The target is an HTH luxR-type domain-containing protein from Erysipelotrichales.

Target sequence: MLRMIHCGKTVKQENQEHRRVDLCVEKLSGREWDIIGAIAYGMSNREIAEKMIFTEGTIRNYLSIILEKLQLRDRTQLAIWYLQSGAKLQPTY

Starting nanobody binder, numbered sequentially like the target: EVQLVESGGGLVQAGDSLRLSCTASGRLSSYYVMAWFRQAPGKEREFVSVIASRNGNTDYADSVRGRFSISADSAKNTVYLQMNSLKPEDTAVYYCAVFEFKFSGGRLDGPPESHWGQGTQVTVSS

Predicted starting complex, target first:
């Protein structure tokens, strides 16, 4: 099956280049980037929820969506990804 | 400006323990995390462990979870990596890093600024 796109984009022209993370990075909202940064900073879901005036459940839902978009397994991998490489992909204002 | 000095590396046998330390000098913001990374010959640098300065939360790479422990002494601007049950696969140069976060209006203002030490060699013989 040729469709392995989590963000709805097929990567064909780069000789089998799989750029799922790059594709999903382009679809991250400003709110999602804020949550990623807070996670990389070491904030708990409760701390993030309090800061952004959300419930913890809402933060868990955001985290699940972000992990799926980036094809990462858990919050630790998300934090590592951001610190090592992902921060460089964040849009500047 | 911010400078990081690692120490504690060395040559040990499989099963031994080592304790690494990393001291930050210069002025750090209130919002930072300190981390250990390592790089074995011919491999990319990989994450080992992180500790958040504000709340003390820690995390670990799966390959070291249960064997390594990160801790901090904020009065000395120092973090430690206690490495137990060392394996030959742990052989690498270990780097300390600090990531400084800037917040503006409660929102992260750009990517974190990173500072890296020069590294300390850990060699584990079988």

All structures here are generated by modelling, and their binding effects are predicted rather than measured.

## Mutant 1

With F to M at position 101, G to A at 106 and R to S at 107, the binder is predicted to bind far less readily. These CDR3 positions originally supply a ring against target A40 and Y41, a backbone hydrogen bond to target K51 and a salt bridge to target D34. The mutant yields no reliable model, so no single substitution can be blamed. The starting design remains the current lead.

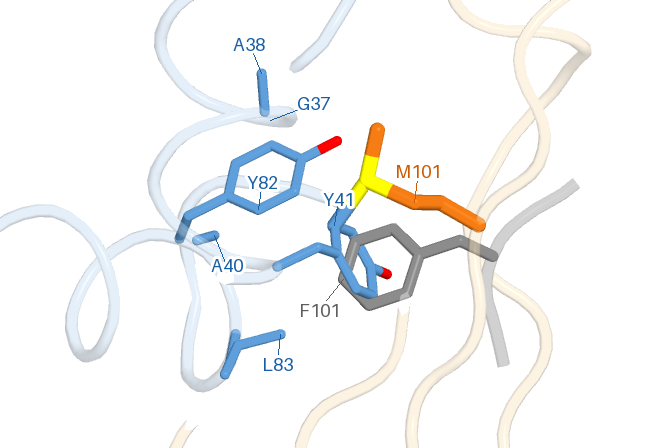
F to M at binder position 101 near target A40, Y41 and Y82, with the old side chain gray, the new one orange and target residues blue. Each close-up shows one of several predicted models, with close polar atoms joined by dashes; some don't hold up in repeat predictions, and the text doesn't count them.

## Mutant 2

Combining Y to S at position 32, F to W at 101 and R to I at 107 sharply reduces predicted affinity. Binder Y32, in CDR1, only grazes target Y41. Tryptophan may be too bulky for the site of binder F101, but the complex is too uncertain to tell.

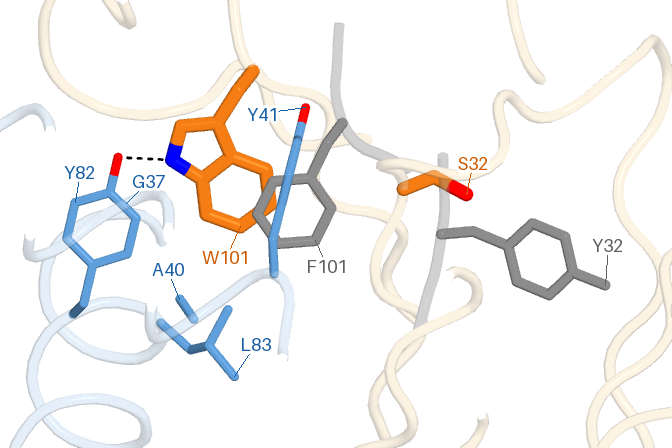
F to W at position 101 and Y to S at 32, with target A40, Y41 and Y82.

## Mutant 3

Relative to the current lead, Y to L at position 31, R to L at 107 and G to I at 110 make the modelled interaction much weaker. Binder Y31 normally rests on target Y41, and binder G110 brushes target Y82. Losing a ring or stiffening CDR3 could matter, though no dependable arrangement emerges.

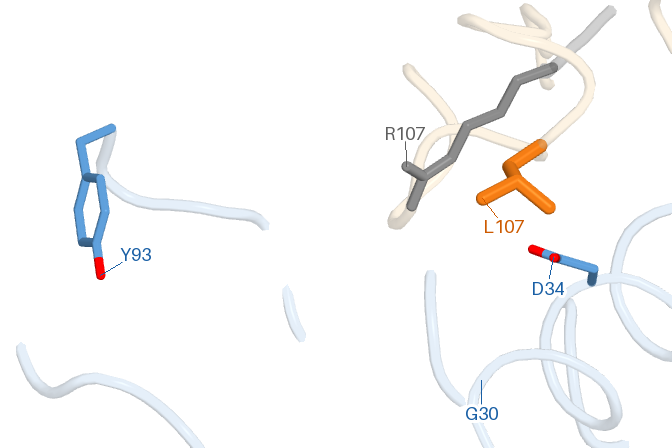
R to L at position 107, with target G30, D34 and Y93.

## Mutant 4

With R to S at position 107 alone, predicted affinity increases. The salt bridge to target D34 disappears and serine makes no lasting contact, so the contacts do not explain the gain. Exposed salt bridges can be worth little once the cost of shedding water is paid. This becomes the current lead, suggesting that mutant 1 suffers from its other substitutions.

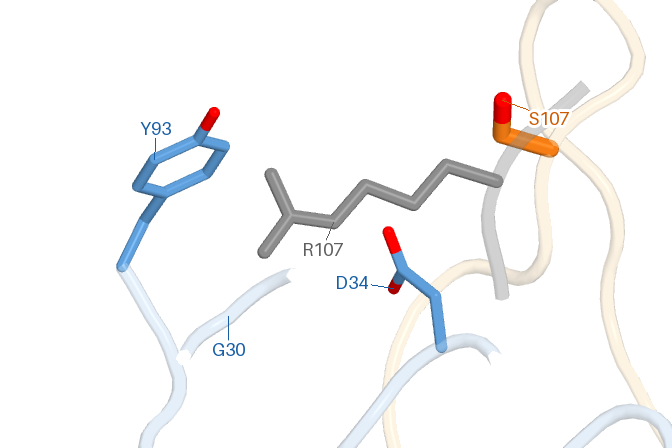
R to S at position 107, with target G30, D34 and Y93.

## Mutant 5

Given S to R at position 104, P to F at 111 and P to A at 112, the binder is expected to bind much less readily. The CDR3 prolines lie against target Y82, A87 and T92. Afterwards, binder F111 meets target L89, while binder R104 and A112 find no stable partner. The binder shifts, and its F103 and L108 leave target Y41 and G37. The prolines may help position this version of the loop.

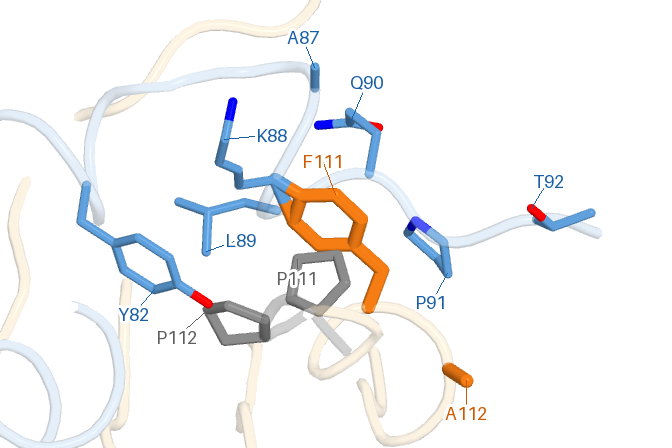
P to F at position 111 and P to A at 112, with target Y82, A87, L89 and T92.

## Mutant 6

D to K at position 59 is predicted to be affinity-neutral. In CDR2, aspartate hydrogen-bonds to target T76; lysine gives up that bond but lays its longer chain along target T76 and A79. Binder S107 and L108 also gain hydrogen bonds to target D34. The changes apparently balance, and the lead stands.

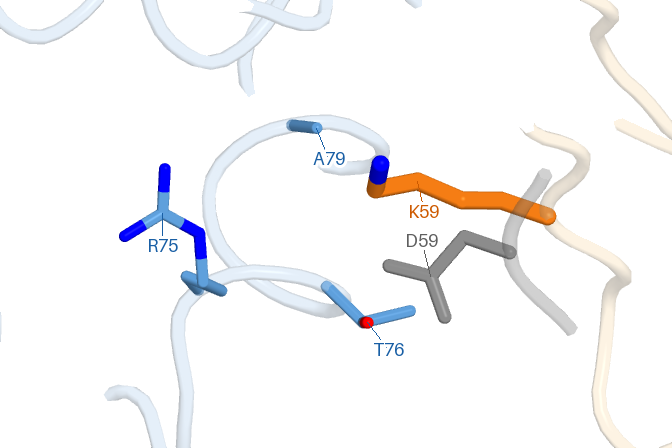
D to K at position 59, with target R75, T76 and A79.

## Mutant 7

Together, S to I at position 30, N to D at 57 and P to G at 111 greatly weaken the computed interaction. Binder I30 gains a backbone hydrogen bond to target Y41, and position 57 still skims target G42. Glycine, however, gives up the proline's contacts with target A87 and T92, and binder D62 loses a salt bridge to target R73. Either loss could contribute.

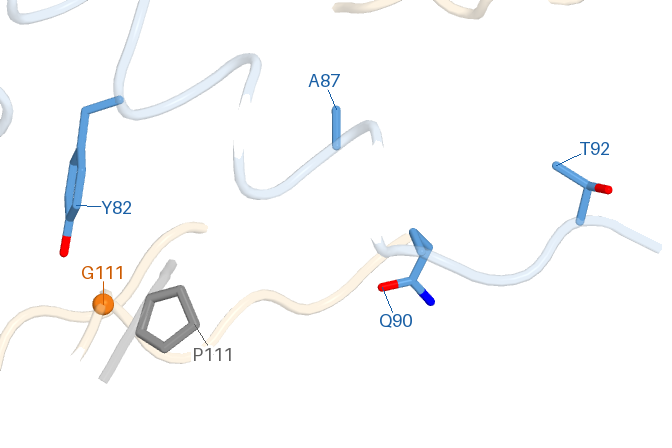
P to G at position 111, with target Y82, A87 and T92.

## Mutant 8

With P to F at position 111 alone, predicted affinity decreases. The ring leaves the proline's site at target A87 and T92 for target W33, Y82, S85 and G86. These new contacts bring no advantage, perhaps because the loop must rearrange to make them.

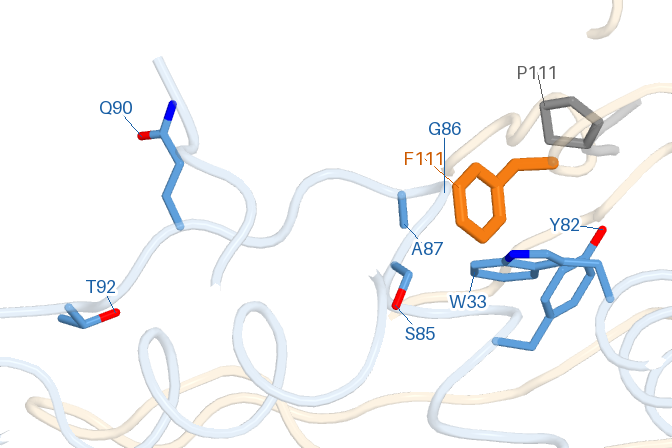
P to F at position 111, with target W33, Y82, A87 and T92.

## Mutant 9

Carrying Y to W at position 31, G to D at 106 and G to T at 110, the binder is predicted to engage the target far less readily. No trustworthy complex results. The mutant enlarges the ring beside target Y41 and replaces glycines near target K51 and Y82, where CDR3 may need glycine's small size or backbone freedom.

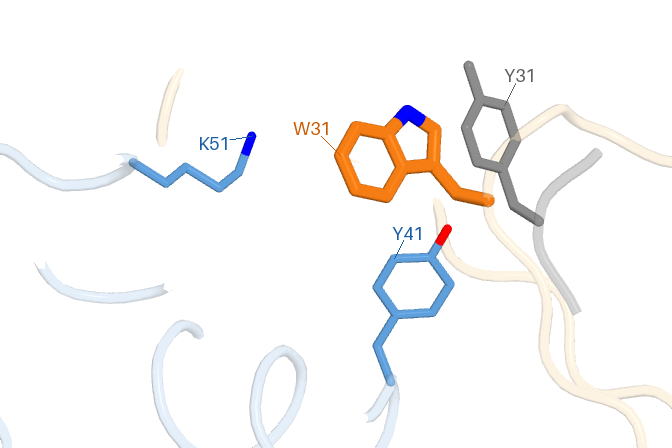
Y to W at position 31, with target Y41 and K51.

## Mutant 10

The combination of F to K at position 99, G to F at 106 and L to I at 108 is strongly affinity-reducing in the prediction. In the lead, binder F99 covers target L83, and binder L108 sits against G37 and A38 of a target helix. Charge and altered shape plausibly suit these nonpolar surfaces poorly, but the mutant's placement is unresolved.

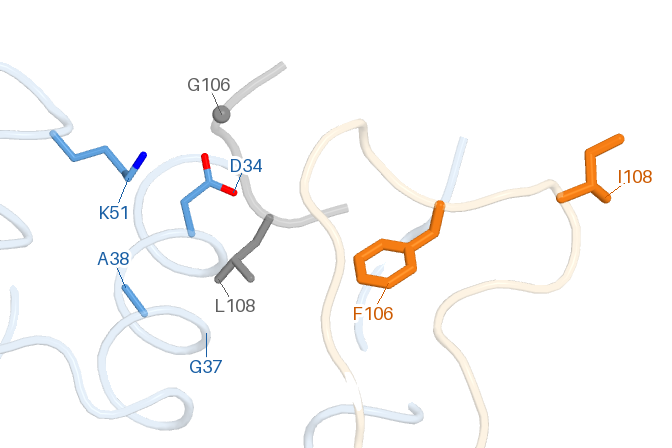
G to F at position 106 and L to I at 108, laid onto the earlier design's pose, with target D34, G37, A38 and K51.

## Mutant 11

Against the current lead, N to K at position 55, F to H at 101 and G to S at 110 make the predicted interaction far weaker. Binder K55 trades a hydrogen bond to the target G42 backbone for a salt bridge to target E47. Binder H101 leaves target A40 and hydrogen-bonds to target D34 and Y82, while binder S110 grazes target W33. The binder moves, and its R54 loses target Y41 and E47. The new polar contacts seem not to repay that displacement.

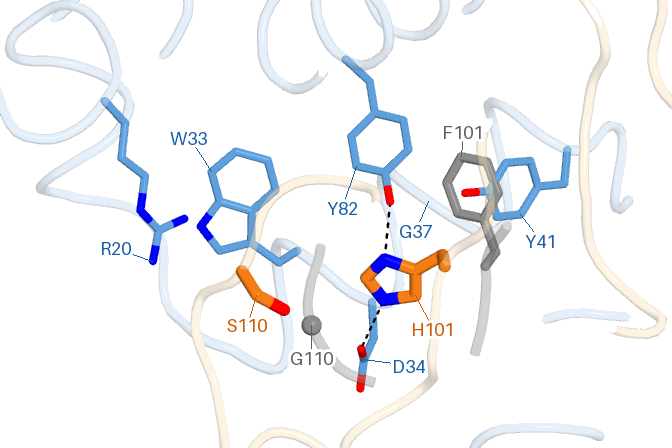
F to H at position 101 and G to S at 110, with the old binder laid onto the new pose beside target W33, D34, Y41 and Y82.

## Mutant 12

With A to Q at position 52, computed affinity falls. The CDR2 alanine scarcely reaches target Y41 and G42, whereas glutamine lies against both and hydrogen-bonds to the target A40 backbone. These apparently useful contacts leave the decline unexplained, and mutant 4 remains the lead.

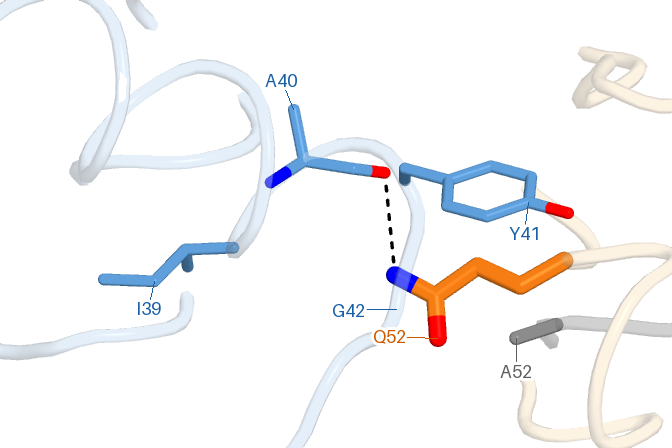
A to Q at position 52, with target A40, Y41 and G42.

## Mutant 13

With A to Q at position 52, D to K at 59 and D to P at 109, the binder is predicted to bind far more readily. Binder Q52 hydrogen-bonds to the backbone of target I39 and A40, near the end of a helix, where carbonyls are often available. Binder K59 hydrogen-bonds to target T76 and reaches target A79. Binder P109 replaces an aspartate that had no stable partner and meets target A38, while neighboring L108 moves from target G37 to M43.

Neither of the first two substitutions helps alone, so proline may shape CDR3 in a way that lets them contribute. All three pass into the new lead.

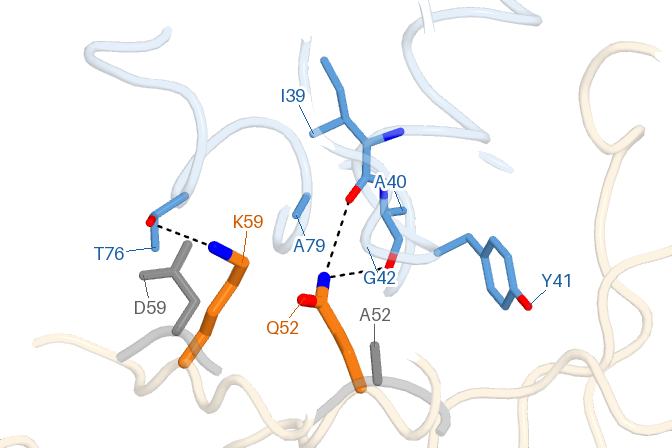
A to Q at position 52 and D to K at 59, with target I39, A40, T76 and A79.

## Mutant 14

Reverting Q to A at position 52, K to D at 59 and S to R at 107 greatly reduces predicted affinity. The hydrogen bonds from positions 52 and 59 vanish, and arginine only brushes target G30. The binder shifts, pulling its L108 away from target D34, M43 and I48. Binder P109 is still present, so it appears insufficient alone.

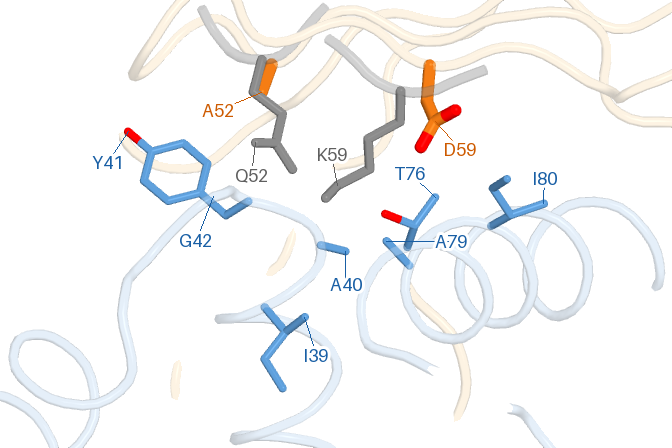
Q to A at position 52 and K to D at 59, with target I39, A40, T76 and A79.

## Mutant 15

Relative to the current lead, K to D at position 59 alone weakens the modelled interaction. Aspartate keeps a hydrogen bond to target T76 but falls short of target A79, and framework F47 of the binder loses target Q84. Lysine's reach seems useful in this background, although the same exchange is neutral in mutant 6.

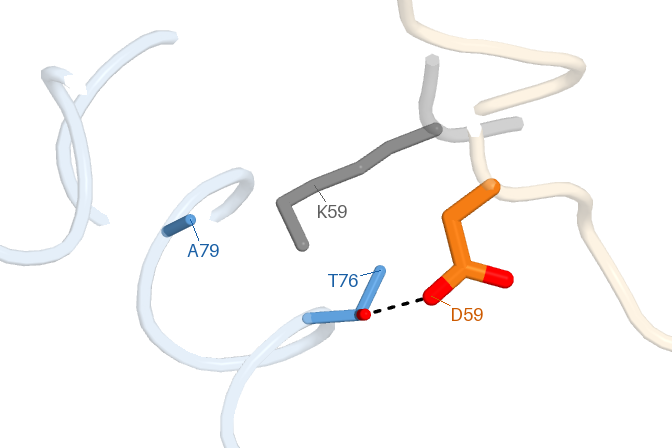
K to D at position 59, with target T76 and A79.

## Mutant 16

With S to R at position 104, predicted affinity is maintained. Neither side chain holds a contact with the target, consistent with a position facing solvent. Binder G106 gains a backbone hydrogen bond to target K51, but mutant 13 remains the lead.

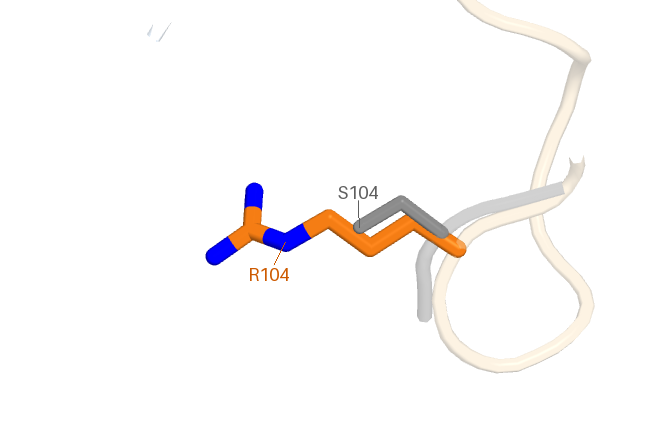
S to R at position 104, with no target residue close enough to be drawn.

## Mutant 17

Given S to R at position 104, P to F at 111 and P to A at 112, the binder is now expected to bind more readily. Binder R104 reaches the target's terminal loop, hydrogen-bonding to the P91 backbone and lying against Y93. Binder F111 keeps the proline's contact with target Q90 and adds T92. Binder A112 gives up target A87 but forms backbone hydrogen bonds to target Y82 and Q90, plausibly helped by the amide hydrogen that proline lacks.

The same trio is strongly unfavorable in mutant 5, so its value appears to depend on the substitutions acquired in mutant 13. All three are kept.

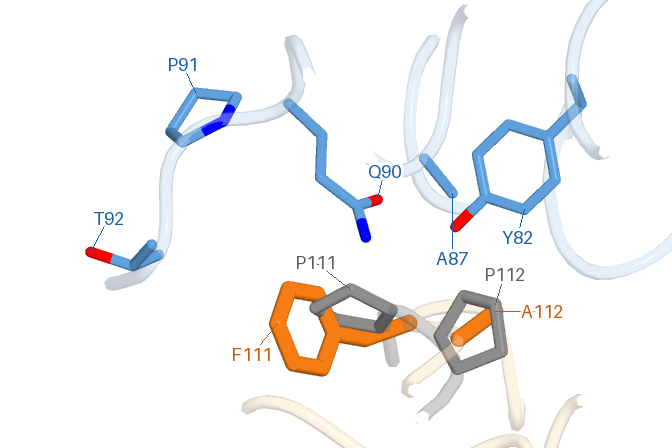
P to F at position 111 and P to A at 112, with target Y82, A87, Q90 and T92.

## What the target wants

Mutant 17 is the best design overall, with a confidently modelled interface and much stronger predicted binding than the start.

Final sequence: EVQLVESGGGLVQAGDSLRLSCTASGRLSSYYVMAWFRQAPGKEREFVSVIQSRNGNTKYADSVRGRFSISADSAKNTVYLQMNSLKPEDTAVYYCAVFEFKFRGGSLPGFAESHWGQGTQVTVSS

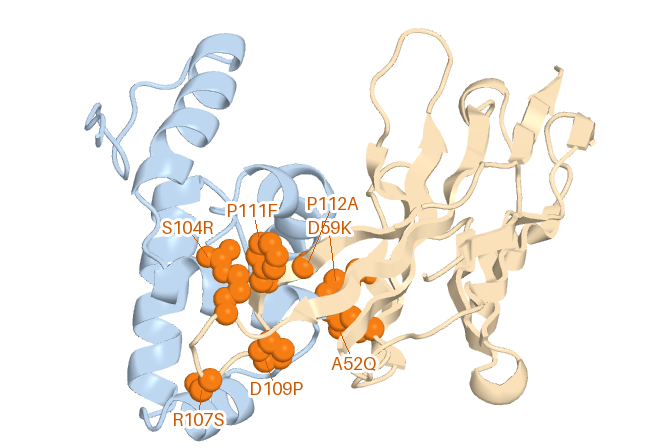
The final complex, with the target pale blue, the binder pale orange and side chains that differ from the start as orange spheres.

The predictions favor a largely nonpolar core. Binder Y31, V33 and F101 surround target Y41, while binder F37, F47, V50 and F99 cover target I80, L83 and Q84. Binder L108 nestles among target I35, A38, M43, I48 and M52, with binder P109 alongside.

Around this core, they favor polar side chains with suitable reach: binder Q52 and N55 to the target backbone at A40 and G42, R54 to target E47, and K59 to target T76 and A79. Serine is preferred to arginine at binder position 107. Binder R104, F111 and A112 engage target Y82 and the terminal loop, but help only as tested together, with Q52, K59 and P109 in place.

The predictions argue for caution in replacing binder Y31, F99, F101, G106 or G110, though each is altered only within unfavorable combinations. They also discourage counting on an added contact for its own sake, since several come with weaker modelled binding.